Biochemist: The starting design is a 66-residue minibinder against a lipoprotein from Kribbella, or possibly one domain of it.

The target sequence is: MLLLLAVGCASLTGCGPGQSGMIGLSVDDAGRTIVVLQDCKGDIDKLKLVMLGRLKTDPETVLVEWSNPKSPKGVVQFPLVEGAGKWKPQSPVPEFDVTRHYQLRGKKENDWSNAIDITFTPTELKDLQPGQVLRWKRGLGEANEIVTMDEYTPKDCG

The starting binder is: SLADLDFSDAQIERLYYGDRYRLKQALESNPDSVPYNGEGLDADEVRELIDEIEALYEEYVARQAA

Structure prediction before any mutation:
């Protein structure tokens, strides 16, 4: 392996564009956090919001789940807290703790197809402006990056 | 190994909170071969990466406590 790094997610190829899609976060003009689901194959029908443990011995907590068995192919957007259409949260979305890390995960039920997750802190959300999308840059130890919605769209479905 | 890549503290946190989960999920989904550029890493290689990330994070946490 000459460069695990050149393909930081190549040894982690499970993170590649062919894995069903990607999850980003944006904000609307009212300041609401917006989930931006890029569903490349039309097969992502579950989302989970998780609060990650601080230590290896601390279990993560599943905070919120969504289920949409008829999720369409393409880019879907909905407010995180309020939901929209069939993307309604199954429990209330809590206020974020600024000291914690959170992760939004997407998958097909009863299958191992996954969207590329986003791991974030509440501080990262505060820096978003309308028209911007926060997404994982992809690569070992890489930060999230801010891109435009046009940069985020389906050409990343690889 | 990951130690040779000289990650910063911020990168170590991102490895722990992000890449570690992604590796675990990839291993669960593909227990025999994790796809990589036309070749697969075997499960043992993925487990070694996870162990290395955990070790880097433990060292980082220990430095913060000192």
């Amino acid at each position: 392996m000459l460069l695990l790094l050149a393909v930081g997610c190549a040894s982690l190829t499970g993170c590649g564009p062919g894995q069903s899609g990607m999850i980003g976060l944006s904000v609307d003009d009212a300041g609401r956090t917006i989930v931006v689901l890029q569903d490349c194959k039309g097969d992502i029908d579950k989302l989970k919001l998780v609060m990650l443990g601080r230590l290896k011995t601390d279990p993560e907590t599943v905070l919120v789940e969504w289920s949409n068995p008829k999720s369409p192919k393409g880019v879907v957007q909905f407010p995180l807290v309020e939901g929209a259409g069939k993307w309604k949260p199954q429990s209330p979305v809590p206020e974020f703790d600024v000291t914690r890390h959170y992760q939004l995960r997407g998958k097909k039920e009863n299958d191992w197809s996954n969207a590329i997750d986003i791991t974030f802190t509440p501080t990262e959300l505060k820096d978003l402006q309308p028209g911007q999308v926060l997404r994982w840059k992809r690569g070992l130890g890489e930060a999230n990056e801010i891109v435009t919605m046009d940069e985020y769209t389906p050409k990343d479905c690889g | 190994s990951l130690a040779d890549l000289d990650f910063s503290d911020a990168q170590i946190e991102r490895l722990y909170y992000g890449d570690r989960y992604r590796l675990k999920q990839a291993l669960e989904s593909n227990p025999d071969s994790v796809p990589y550029n036309g070749e697969g890493l075997d499960a043992d290689e993925v487990r070694e990466l996870i162990d290395e990330i955990e070790a880097l994070y433990e060292e980082y946490v220990a430095r913060q406590a000192a």

How does the binder sit?

Structural biologist: Every structure and outcome here is predicted, and none comes from measurement. The binder leads with its first helix. Its R14, L15 and D19 meet the target loop from L140 to A143, while Y16 and Y17 lie by the target's L52 to K56 loop. Binder Y21 rests on target Q103, R105 and D117, and R22 lies against target W136 and forms a salt bridge with D117. The binder's second helix reaches target R54 and K56, and its loops touch the target's N-terminal helix.

Biochemist: Each round is compared with the working design, the best so far. Does the E13I, L23I variant outperform it?

Structural biologist: No, they are predicted to perform alike, so neither mutation is kept. Position 13 only grazes target H101 either way. I23 loses most of the leucine's packing against target L12, but binder Y36 now meets that residue, perhaps compensating.

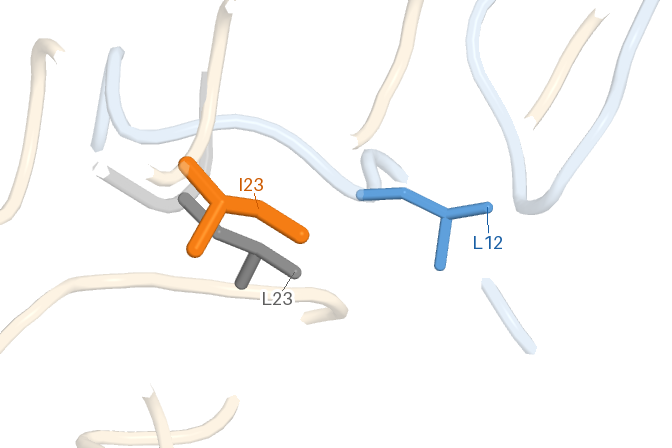
Binder L23I beside target L12, with the old side chain gray, the new one orange and the target blue. Dashes in these pictures mark polar contacts in a single prediction; the description keeps to bonds found in a majority of the models.

Biochemist: Predict the consequence of Y17W with Y36S for target engagement.

Structural biologist: Probably weaker engagement. W17 keeps target L52 but trades H101 for G53, and the pose shifts. In the binder's loop, serine gives up the tyrosine's packing on target V7 and A10 and its hydrogen bond to the L3 backbone. Either mutation could be responsible, and both are dropped.

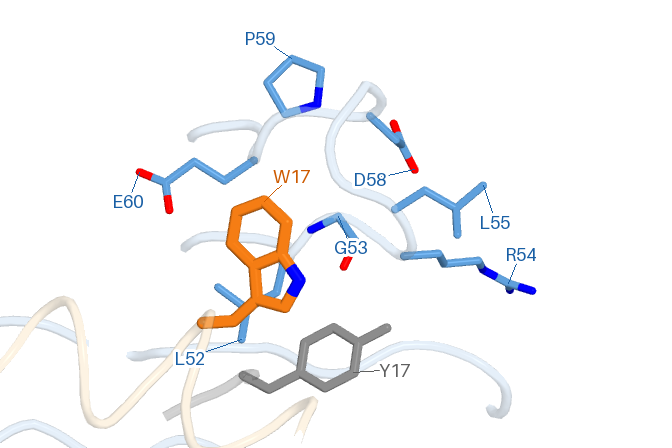
Binder Y17W with target L52 to L55 and D58 to E60.

Biochemist: If we make E13Q and L23W, do we lose affinity?

Structural biologist: No, predicted affinity holds, and the working design stays. Q13 still just brushes target H101, and W23 rests on target L12 as the leucine does. The extra hydrophobic surface seems to add little.

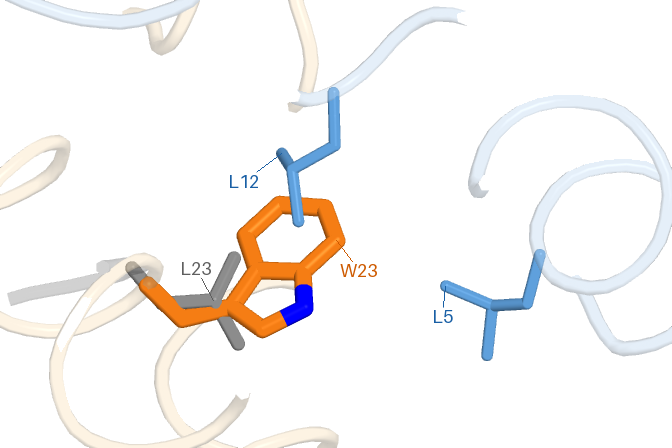
Binder L23W with target L5 and L12.

Biochemist: Is binding impaired by L2F with Y17R?

Structural biologist: Yes, predicted binding is severely impaired. F2, near the binder's N-terminus, only skims the target. R17 keeps target L52 and H101 and adds a hydrogen bond to the G53 backbone, though the pose moves. These contacts don't explain so large a loss; possibly a charge sits poorly against the leucine.

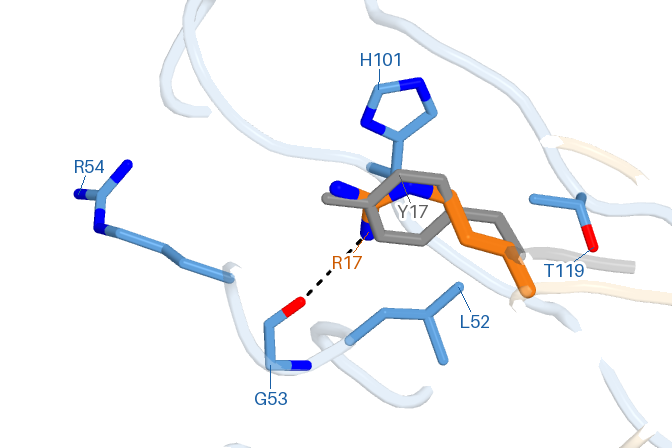
Binder Y17R among target L52, G53, R54, H101 and T119.

Biochemist: What is the net effect of D19Y with I50L?

Structural biologist: A large net loss in predicted binding, with no reliable placement of the binder. In the working design, D19 lies against target L140 and hydrogen bonds to the G141 backbone, whereas I50, in the second helix, makes no lasting contact. That points to the bulky tyrosine without isolating it.

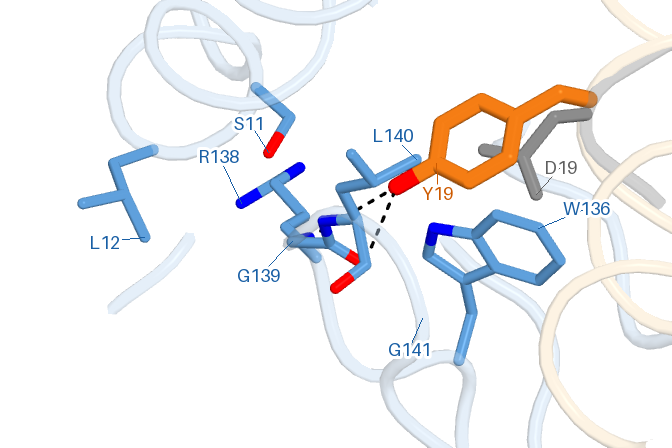
Binder D19Y with target S11, L12, W136 and R138 to G141.

Biochemist: Does Q11Y with D19H tend to improve or spoil binding?

Structural biologist: It is predicted to spoil it badly, and again the binder finds no convincing pose. Q11, in the first helix, hardly reaches target G141, so losing the aspartate's hydrogen bond seems the likelier cause.

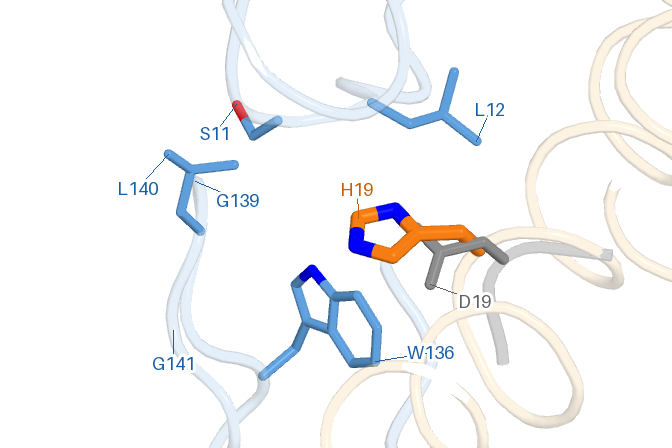
Binder D19H with target S11, L12, W136 and G139 to G141.

Biochemist: Does R14N with D19H outperform the working design?

Structural biologist: No, it is predicted to underperform by a wide margin. H19 leaves target L140 and G141 for C9, L12 and W136. N14 bonds to the backbone of target E142 instead of G141, so neither position now holds that glycine. Binder R22 also loses its packing on target D117.

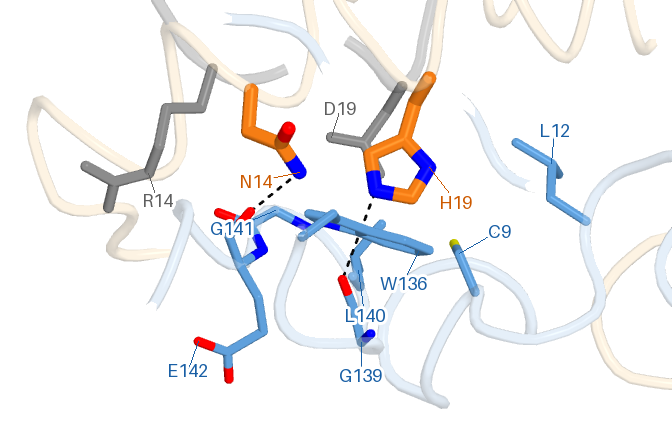
Binder D19H and R14N with target C9, L12, W136 and G139 to E142.

Biochemist: What should Q11E with R14Q do to engagement?

Structural biologist: Probably weaken it. Q14 exchanges the arginine's hydrogen bond to target G141 for bonds to the T119 backbone and N144, and the binder shifts. E11 packs against target G141 but brings its negative charge near E142, which may repel it.

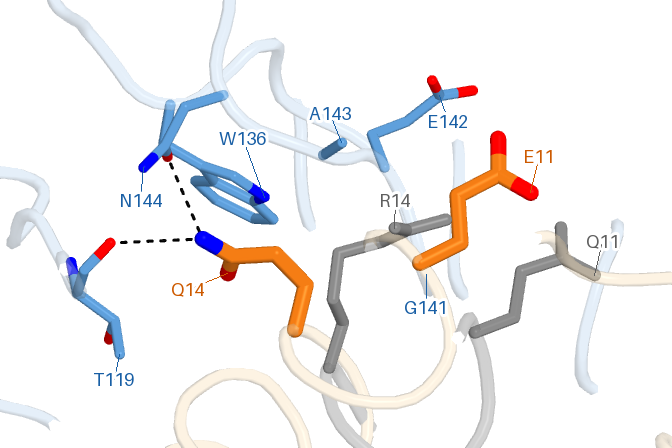
Binder R14Q and Q11E with target T119, W136 and G141 to N144.

Biochemist: If we make R14K and E58H, do we lose affinity?

Structural biologist: Yes, predicted affinity falls. K14 still lies along target G141 to A143 but lacks the backbone hydrogen bond, and the pose changes. In the second helix, H58 loses a faint contact with target K56. Keeping a positive charge at 14 apparently isn't enough, though removing the acid near K56 could also matter.

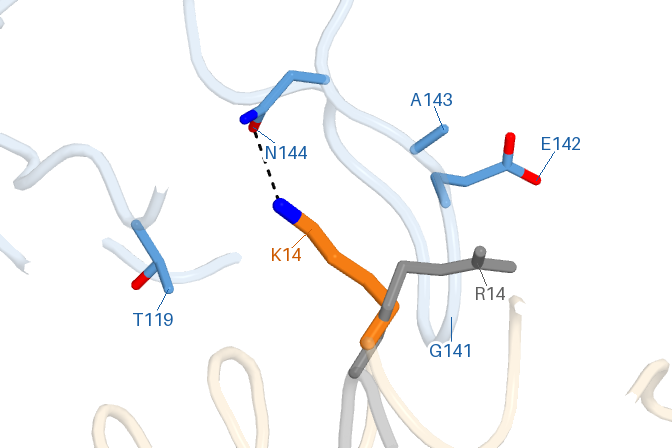
Binder R14K with target T119 and G141 to N144.

Biochemist: Is binding impaired by R14N with Y17F?

Structural biologist: Not at all; predicted binding is enhanced, and this becomes the working design. With D19 present, N14 keeps the hydrogen bond to target G141 and the packing through A143. F17 keeps target L52 and H101, and its backbone gains a hydrogen bond to T119. The tyrosine hydroxyl looks dispensable, but neither mutation can take sole credit.

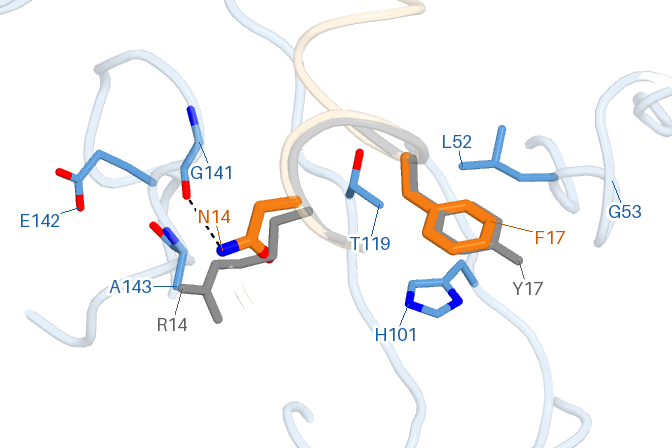
Binder Y17F and R14N with target L52, G53, H101, T119 and G141 to A143.

Biochemist: What is the net effect of adding F7G and Y21M?

Structural biologist: No net effect is predicted, so neither is adopted. Glycine removes the packing of loop residue F7 on target L140, but binder L5 picks it up. M21 leaves target Q103, R105 and D117 for L52, while binder Q25 bonds to R105. The exchanges may cancel.

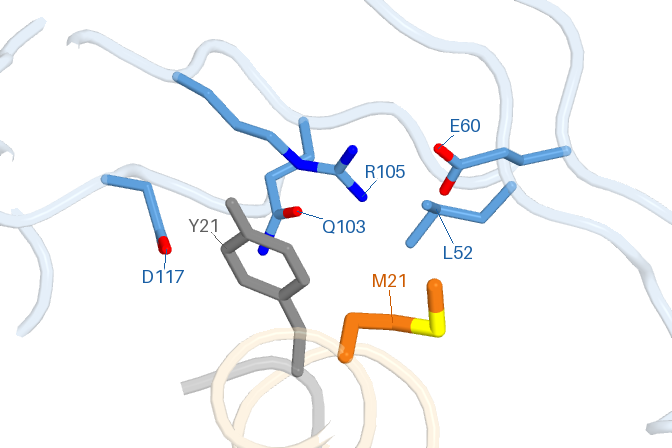
Binder Y21M with target L52, E60, Q103, R105 and D117.

Biochemist: Does F7Y with D19E improve or spoil binding?

Structural biologist: It is expected to spoil it. E19 keeps the charge and the contact with target L140 but loses the G141 hydrogen bond, suggesting that side-chain length matters. Y7 now only grazes target L140 and L2, and the pose shifts.

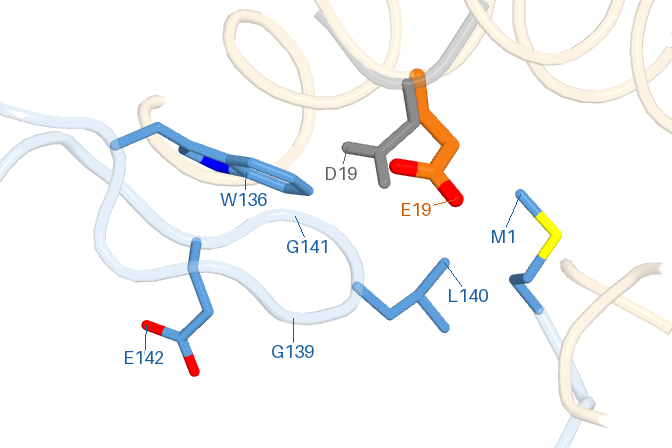
Binder D19E with target M1, W136 and G139 to E142.

Biochemist: Does Y36F with N37D outperform the working design?

Structural biologist: No, their modelled binding is alike, and both mutations are left behind. In this working design, Y36 no longer has a stable contact. F36 finds target L12, while D37 loses a slight touch on target A6. This binder loop seems to tolerate modest changes.

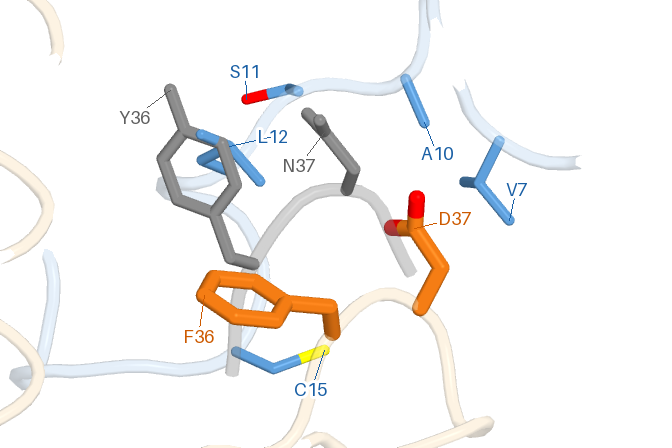
Binder Y36F and N37D with target V7, A10, S11, L12 and C15, the old binder laid onto the new pose.

Biochemist: Predict the consequence of E13I with D19E.

Structural biologist: Probably weaker engagement. I13 packs more closely on target H101, but E19 moves from target L140 and G141 to L12 and W136. The binder shifts, and N14 also loses its hold on G141. E13I was part of a neutral pair earlier, so I suspect the longer acid.

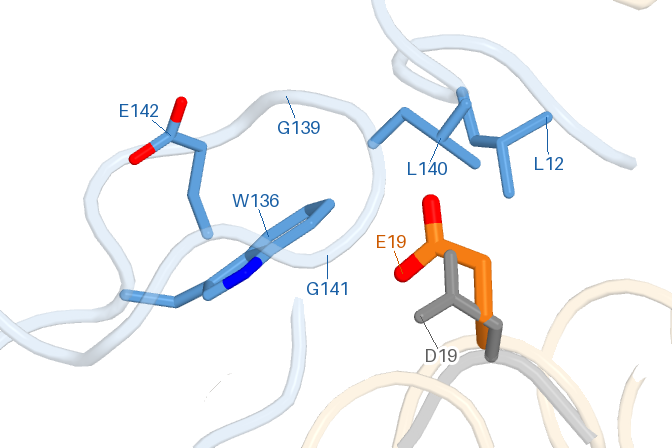
Binder D19E with target L12, W136 and G139 to E142.

Biochemist: Do we lose affinity with E28Q and E39N?

Structural biologist: No, computed affinity is kept, and the working design stands. Position 28 in the first helix and loop position 39 have no consistent target contact before or after, which may be why removing their charges matters little.

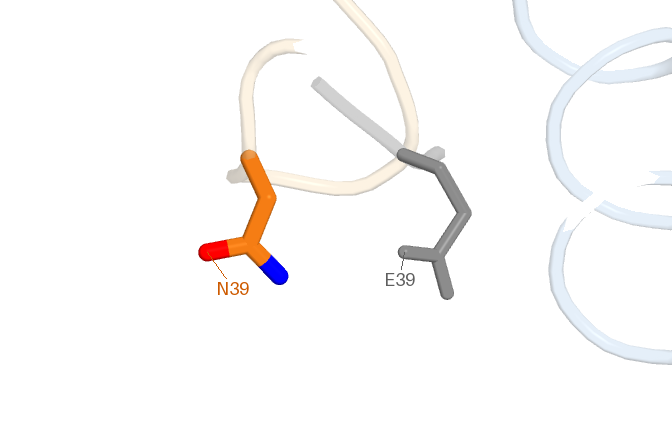
Binder E39N, the old binder laid onto the new pose, with no target residue close enough to draw.

Biochemist: Is binding impaired by Y21T with N30D?

Structural biologist: No, it is predicted to be enhanced, and both mutations join the working design. Where the tyrosine spreads across target Q103, R105 and D117, T21 packs against L52 and hydrogen bonds to Q103. Binder Q25 gains bonds to Q103 and R105, though F17 loses its backbone bond to target T119. Threonine's methyl and hydroxyl may suit this mixed surface. Loop position 30 makes no steady contact either way, but could contribute indirectly.

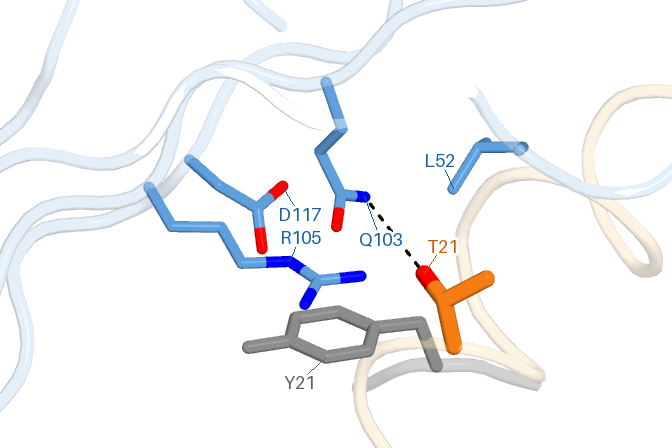
Binder Y21T with target L52, Q103, R105 and D117.

Biochemist: What is the net effect of N14H with G18L?

Structural biologist: A predicted net loss. H14 retains the asparagine's contacts, and L18, in the first helix, packs against target T119, which the glycine scarcely reaches. But the pose shifts, and hydrogen bonds from binder Y16 to target L55 and binder Q25 to target R105 disappear. Either mutation might unsettle the helix.

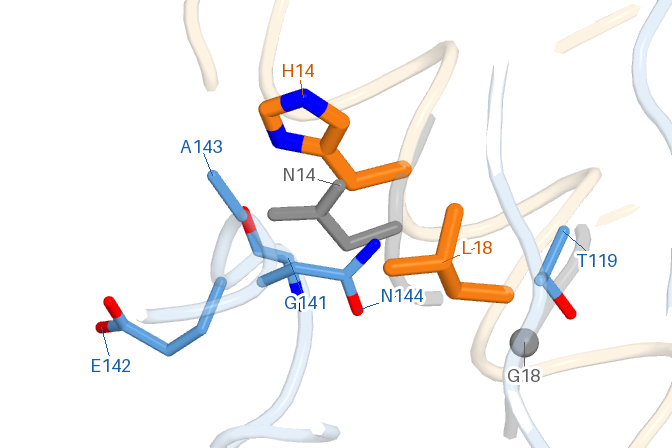
Binder N14H and G18L with target T119 and G141 to N144.

Biochemist: Does Y16F with G18R tend to improve or spoil binding?

Structural biologist: It seems to do neither in the prediction, so it isn't kept. R18 reaches target T119, W136 and E142 and bonds to the backbones of K137, G139 and E142. F16 packs against target L55 and K56 but has no hydroxyl to bond to their backbones, and T21 loses target L52 and Q103. Gains and losses may balance.

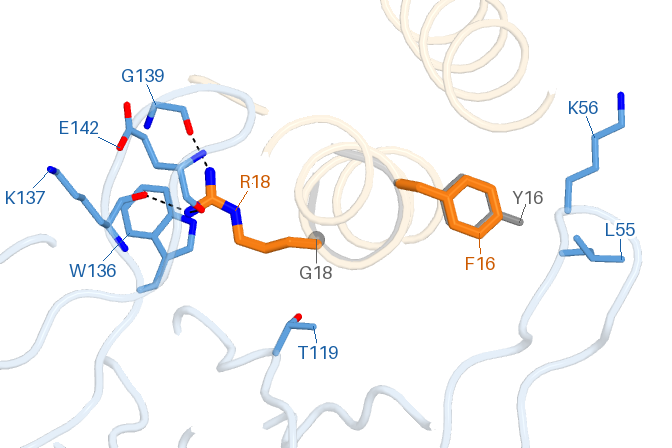
Binder G18R and Y16F with target L55, K56, T119, W136, K137, G139 and E142.

Biochemist: Does G18R with S33R outperform the working design?

Structural biologist: No, they are predicted to perform alike. R18 again finds target T119, W136 and E142, and loop residue R33 gains a contact with target W112. Yet the pose moves and T21 again loses target L52 and Q103, so arginine at 18 may simply trade one set of contacts for another.

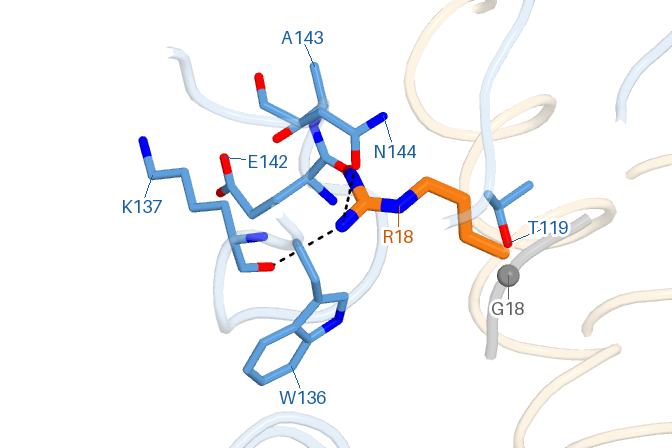
Binder G18R with target T119, W136, K137 and E142 to N144.

Biochemist: Which design comes out best overall?

Structural biologist: The one carrying R14N, Y17F, Y21T and N30D. It is predicted to bind better than the start, and its interface is modelled with confidence.

Its sequence is: SLADLDFSDAQIENLYFGDRTRLKQALESDPDSVPYNGEGLDADEVRELIDEIEALYEEYVARQAA

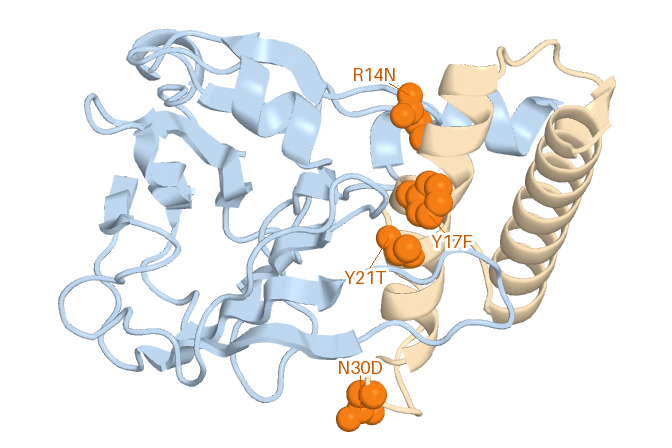
The whole final complex, with the target pale blue, the binder pale orange and side chains that differ from the start as orange spheres.

Biochemist: What does this target want from a binder?

Structural biologist: The predictions favor a helix that holds the backbone of target G141 from binder positions 14 and 19. Aspartate at 19 is the clearest preference, since every variant with tyrosine, histidine or glutamate there fares worse. Asparagine serves at 14 alongside that aspartate, while the glutamine, lysine and histidine variants fall behind.

Beside target L52, they favor phenylalanine at 17 and a small, polar threonine at 21, with binder Q25 bonding to target Q103 and R105. The best design also keeps hydrophobic L15 on target L140, Y16 bonded to the backbones of target L55 and K56, R22 paired with target D117, and second-helix acids beside target K56. Binder L15, R22 and Q25 are never varied, so their roles rest on contacts alone.

The predictions argue against tryptophan or arginine at 17, and perhaps an acid near target E142. Added contacts from arginine at 18 or 33 bring no net benefit. Because the mutations all come in pairs, each preference remains an inference.